The target was phosphoribosylglycinamide formyltransferase from Microbacteriaceae.

Target sequence: MDHPPIFEPGDPLVQRVRELCLDLPEAIEVQAWGRPTFRARKPIFVHMAASAQRPYSIVFKTDPDEHAAWEQDERFFHPPYYDGSKWLAIDFDQPHTEWKFLAELIETSYRQVAVTRQARLLELARPRGSGYSN

Starting minibinder: MTLRELVAAYAADPSNLSPEQRRELRRLIKREVEKETGEPIDPEDNDDEVFAVAVSILADIYRSQ

Predicted complex (target, then binder):
Amino acid sequence: MDHPPIFEPGDPLVQRVRELCLDLPEAIEVQAWGRPTFRARKPIFVHMAASAQRPYSIVFKTDPDEHAAWEQDERFFHPPYYDGSKWLAIDFDQPHTEWKFLAELIETSYRQVAVTRQARLLELARPRGSGYSN
Amino acid sequence: MTLRELVAAYAADPSNLSPEQRRELRRLIKREVEKETGEPIDPEDNDDEVFAVAVSILADIYRSQ
């Protein structure tokens, strides 16, 4: 049985998250049963999830140094079936969604799964944190 | 057990599955992911994230039927 896209194709919230994910080196989108997933070529760093309770969320891998602090922050929740010591989720359809913050969470997740070459490509491609600006 | 039954049991409590049943669930999930995405999963790659994503989605789908 086919599983149509769970999000409308032109949904601006979905498109914004897609852009943040696909801007990262070698990032690709692979749709699984109608849900977008984003991979650093092979490993998944974001799952754009939808459930009855949370229709617009991302599941992402946390920096181990930040994980416990984020667990205390009410914006985050534990996605079912994921390793709760490594993954968290956050809604991105809130009225005061901080898109710069979401971009930082997405990039952090990418860095947890990326190989050294991909991480270096990220530093070379972005002015922020580039070697010639510091 | 079928994929649906394994997913349902795992979603309720991972301890409902024996180690052999968990290995079977992982094998079935990998096959379903490859069918769905059209991309083979390298057997040497760590597939924990692929497993989590697929189980998350399939558990939700099977609950809504």

All structures and outcomes here were predicted by computation, and none has been tested in the laboratory.

The first mutant carried Thr37→Phe in the binder's helix 2, and its predicted affinity was about that of its parent, the starting design. Threonine had only grazed target Val30, whereas the ring lay against both Val30 and Ala32. Covering more of this nonpolar strand surface brought no evident benefit, and the edit was not kept.

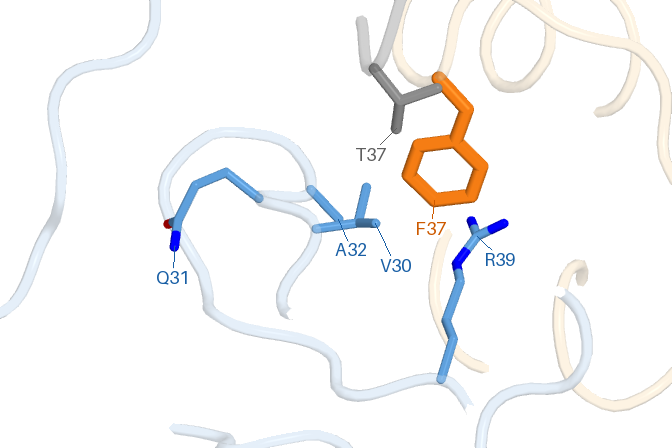
Binder Thr37→Phe, with the old side chain in gray, the new one in orange, and target Val30, Gln31, Ala32 and Arg39 in blue. In every panel, a dashed line is a polar contact in that particular model; the description keeps to bonds found in a majority of the models.

Ala52→Lys, in helix 3, gave a poorer predicted binder and was dropped. The alanine had rested on target Tyr82, while lysine made only a glancing contact with target Asp83. Binder Ser56 picked up Tyr82, but binder Val55 lost target Tyr81. A long, charged side chain probably fitted these tyrosines less well than a methyl group.

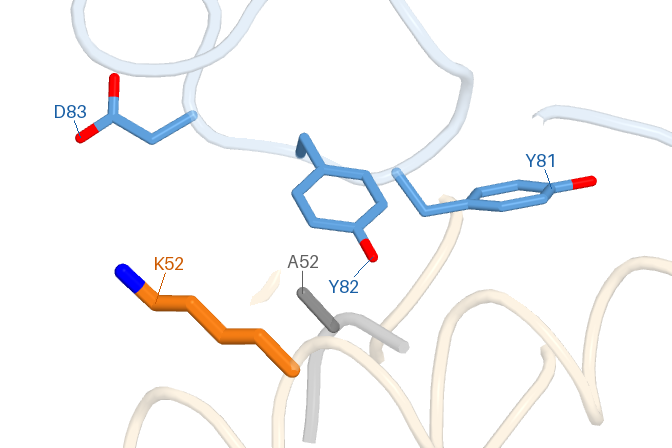
Binder Ala52→Lys beside target Tyr81, Tyr82 and Asp83.

The calculation neither favored nor disfavored Thr37→Val, so the parent stood. Replacing the hydroxyl with a methyl firmed up the contact with target Val30. Elsewhere, binder Asn46 met target Pro43, and binder Glu49 lost its salt bridge to target Lys61.

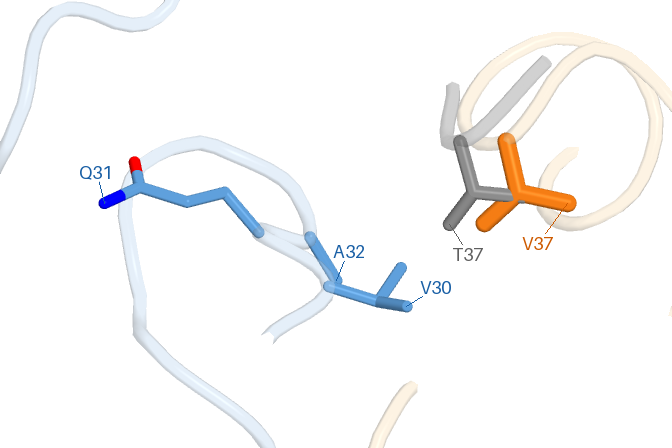
Binder Thr37→Val with target Val30, Gln31 and Ala32.

Asp42→Trp, in the loop between helices 2 and 3, was predicted to be harmless but no help. Aspartate had scarcely reached target Lys42, and the indole instead leaned on target Arg39 and Ile44. Binder Pro43 gained contact with Lys42, while the salt bridge from binder Glu49 was again lost, possibly offsetting the added packing. Aspartate stayed.

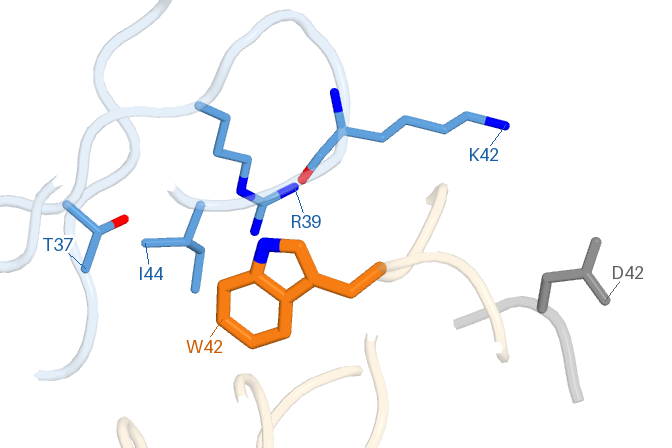
Binder Asp42→Trp near target Thr37, Arg39, Lys42 and Ile44, with the old binder superimposed on the new pose.

Predicted affinity hardly moved with Leu58→Phe in helix 3, and leucine was retained. Both side chains sat against target Trp33, but in the mutant, binder Ile61 no longer did. The tryptophan apparently accepted an aromatic partner here without preferring one.

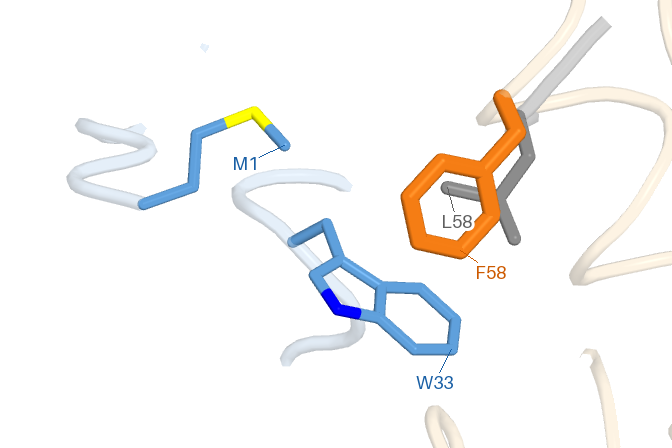
Binder Leu58→Phe with target Met1 and Trp33.

Val55→Phe, on the same helix, brought neither a predicted gain nor a loss and was set aside. Phenylalanine met target Tyr81 just as valine had, and its extra bulk found no further partner.

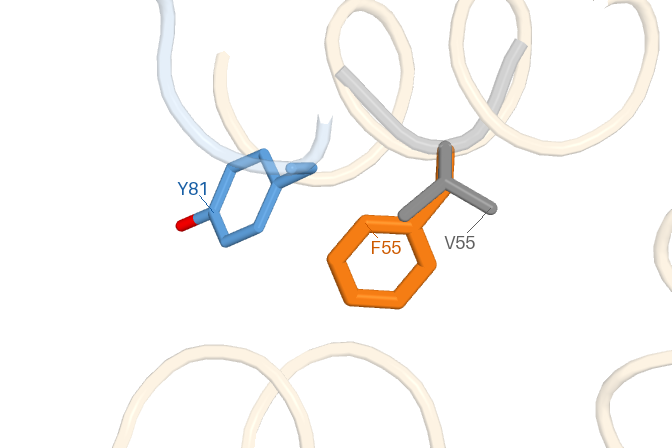
Binder Val55→Phe next to target Tyr81.

The loop edit Glu39→Asp left predicted binding level with the parent's. Glutamate had made no lasting contact with the target, whereas the shorter acid formed a salt bridge with target Arg39. Ion pairs near solvent often barely repay the cost of shedding water, which may have applied here. The edit was not carried forward.

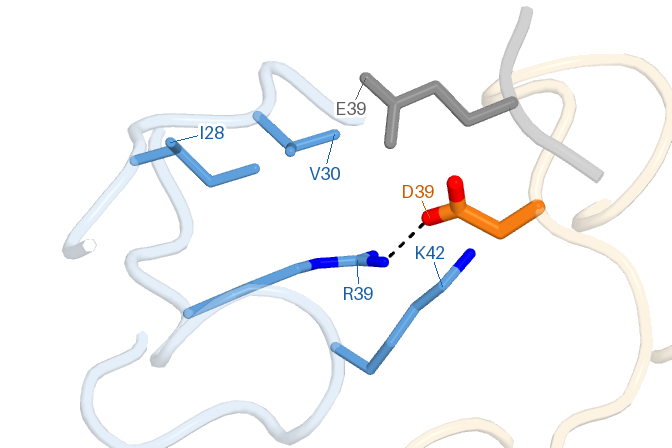
Binder Glu39→Asp with target Ile28, Val30, Arg39 and Lys42.

Ile61→Val, late in helix 3, was about neutral in the calculation and was not adopted. Isoleucine had lain against target Trp33 and Arg35; valine, one carbon smaller, only brushed these and His3. Binder Val53 also lost contact with target His47. Close packing at position 61 thus seemed to matter little in this parent.

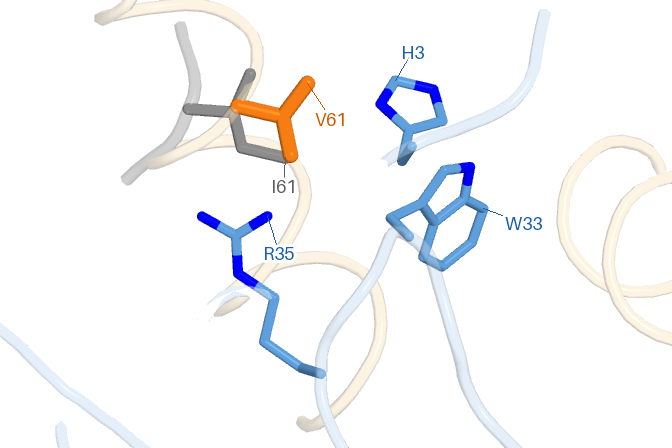
Binder Ile61→Val near target His3, Trp33 and Arg35.

Asp45→Met, in the loop before helix 3, was a predicted gain, and this mutant became the parent. It gave up a salt bridge to target Lys42 for faint contacts with Lys42 and Arg39. Binder Asp42 settled against Lys42, and binder Val53 lost target His47. Removing a charge from a very acidic loop may have helped, but the contacts did not clearly explain the result.

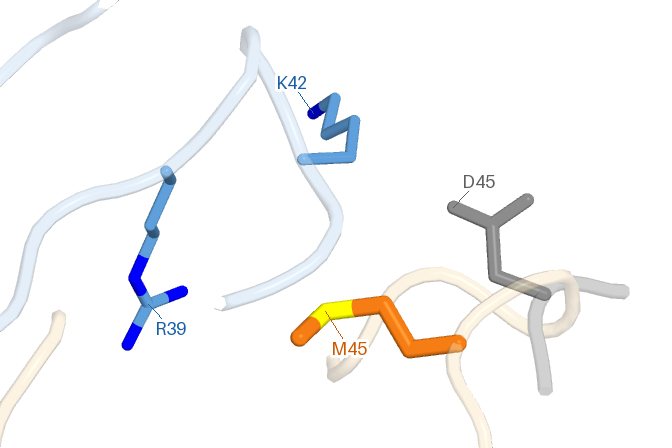
Binder Asp45→Met with target Arg39 and Lys42.

With Leu58→Met, predicted affinity fell sharply, and the edit was rejected. Leucine had pressed against target Trp33, but the mutant could not be placed reliably on the target. Since phenylalanine had been tolerated in the earlier parent, the position may need a nonpolar group more rigid than methionine's flexible chain.

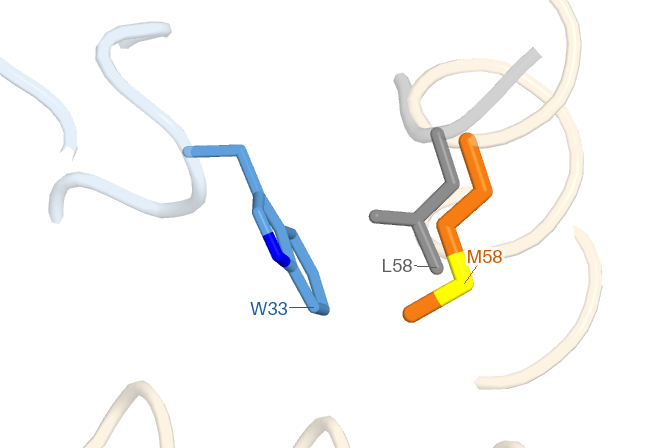
Binder Leu58→Met and target Trp33.

The calculation strongly disfavored Ala11→Gly in helix 1, so alanine remained. Its methyl group had rested on target Tyr81. Glycine made a backbone hydrogen bond to that tyrosine instead, and the binder adopted a different pose. The methyl may both have steadied the helix and helped position it on the ring.

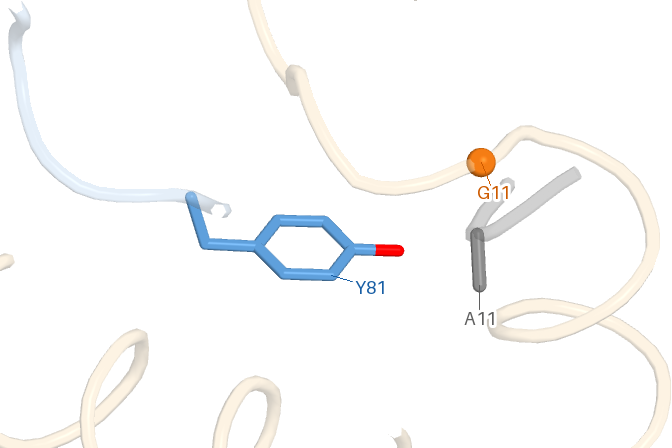
Binder Ala11→Gly beside target Tyr81.

Ile57→Phe, in helix 3, produced a better predicted binder and was carried forward alongside Met45. The ring kept isoleucine's contacts with target Ala32, Trp33, Arg35 and His47 and also reached target Thr37, suggesting that there had been room to fill. Binder Val53 regained His47. Binder Asp60 exchanged its salt bridge to Arg35 for contact with target Ser51 and a hydrogen bond to the backbone of target Ala52.

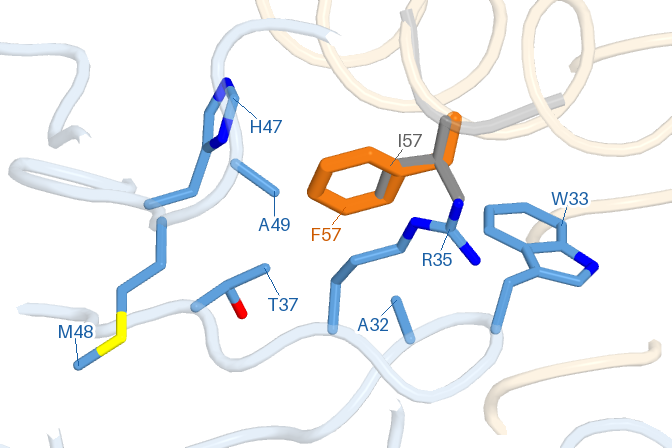
Binder Ile57→Phe among target Ala32, Trp33, Arg35, Thr37 and His47.

Leu58→Glu caused a large predicted loss and was discarded. The leucine that had covered target Trp33 was gone, and no dependable binding pose emerged. A carboxylate is costly to bury against an indole face, consistent with a need for a suitably shaped nonpolar residue here.

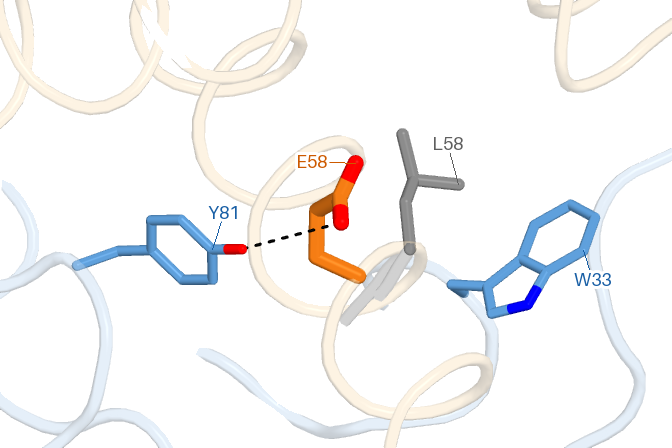
Binder Leu58→Glu with target Trp33 and Tyr81.

In helix 2, Glu36→Tyr was predicted to be very harmful, and the parent was unchanged. Glutamate had lain along target Ala32 and Trp33 and formed a hydrogen bond to the Trp33 backbone. The mutant's placement was too uncertain to read contacts from, but a bulky phenol probably could not reproduce that geometry.

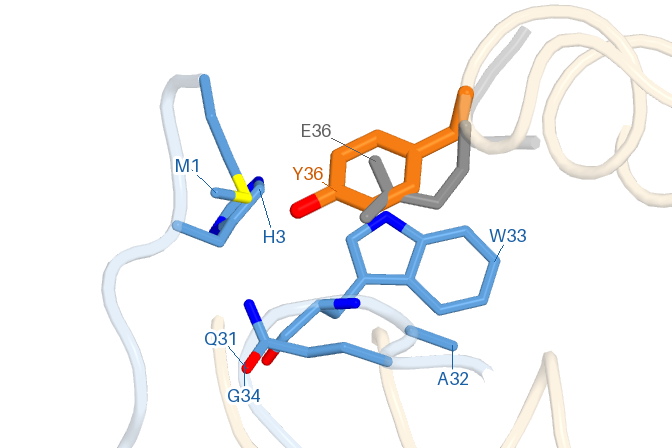
Binder Glu36→Tyr, superimposed on the parent's pose, near target Gln31, Ala32, Trp33 and Gly34.

Val53→Met, in helix 3, raised predicted affinity and joined Met45 and Phe57 in the parent. Valine had contacted target Ile44, His47 and Tyr82. Methionine kept the first two, left Tyr82 and extended to target Ala32 and Thr37, so its length plausibly let it span more of the sheet. Binder Val33, Thr37 and Glu44 gained contacts with target Trp33, Val30 and Lys42, respectively. Binder Glu32 and Ala59 came away from target Trp33 and Tyr81, and the salt bridge from binder Glu49 to target Lys61 was lost.

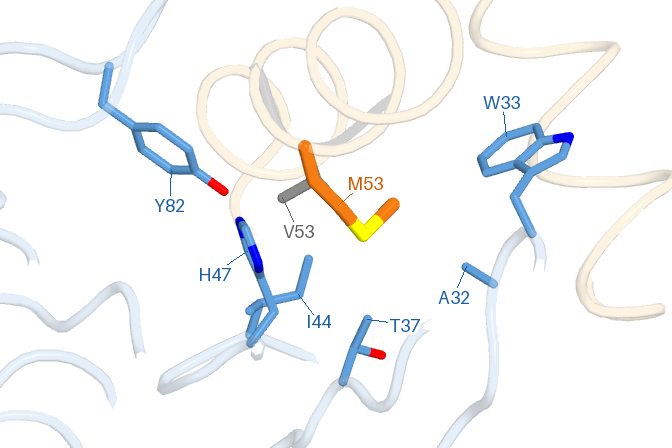
Binder Val53→Met among target Ala32, Thr37, Ile44, His47 and Tyr82.

Ala8→Thr, in helix 1, made no appreciable difference to predicted binding and was not kept. Neither residue held a consistent contact with the target. Elsewhere, binder Glu32 returned to target Trp33, and binder Val50 lost target Ile44.

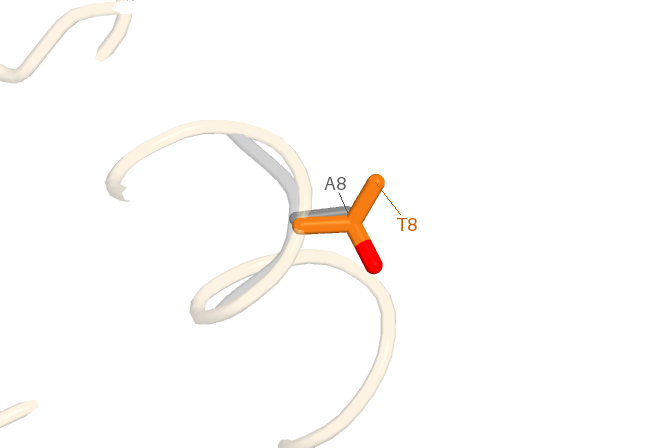
Binder Ala8→Thr, with no target residue near enough to be shown.

The helix 2 edit Glu32→Ala was predicted to be harmless, with no advantage over the parent. Glutamate had only skimmed target Trp33, and alanine sat more fully against it. That small contact apparently added little, and glutamate was retained.

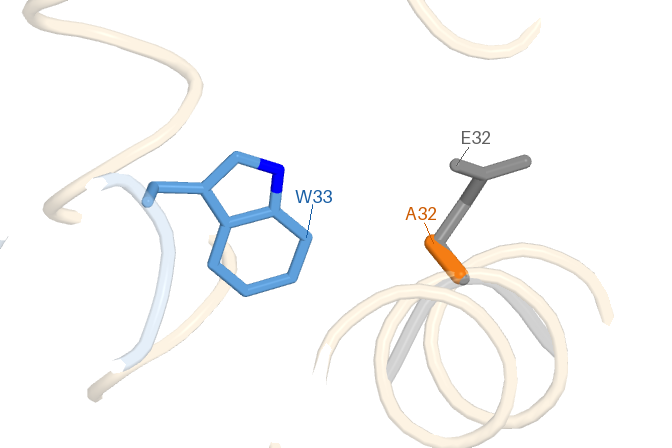
Binder Glu32→Ala next to target Trp33.

The best design of the series combined Asp45→Met, Ile57→Phe and Val53→Met. It was a far better predicted binder than the start, and its interface was modelled with confidence.

Final sequence: MTLRELVAAYAADPSNLSPEQRRELRRLIKREVEKETGEPIDPEMNDDEVFAMAVSFLADIYRSQ

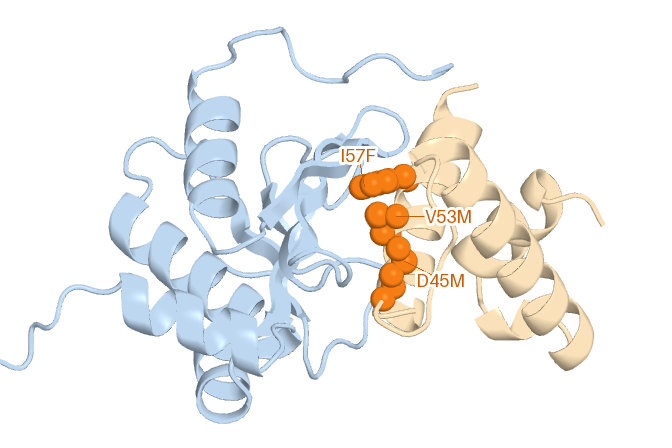
The final complex, with the target in pale blue, the binder in pale orange and the side chains that differ from the start as orange spheres.

Overall, the predictions favored a binder whose helix 3 filled the target surface around Ala32, Trp33, Thr37, Ile44 and His47, with a long nonpolar methionine at binder position 53 and an aromatic ring at 57. Target Trp33 appeared to be a key anchor, met by binder Leu58 on its side chain and binder Glu36 at its backbone. Position 58 was best left as leucine, although phenylalanine was tolerated in the starting design. Against target Tyr81 and Tyr82, the calculation preferred alanine at binder positions 11 and 52 to the alternatives tried. In the loop, it favored methionine over aspartate at 45, for reasons that remained unclear.

The edits to avoid, on these predictions, were methionine or glutamate at binder position 58, tyrosine at 36, glycine at 11 and, less severely, lysine at 52. More nonpolar surface at 37, 42 or 55 offered no predicted gain, and neither did a new salt bridge from 39. Each favored edit in fact came with the loss of a salt bridge, which suggested that well-fitted packing on the target's strands mattered more than preserving individual charge pairs.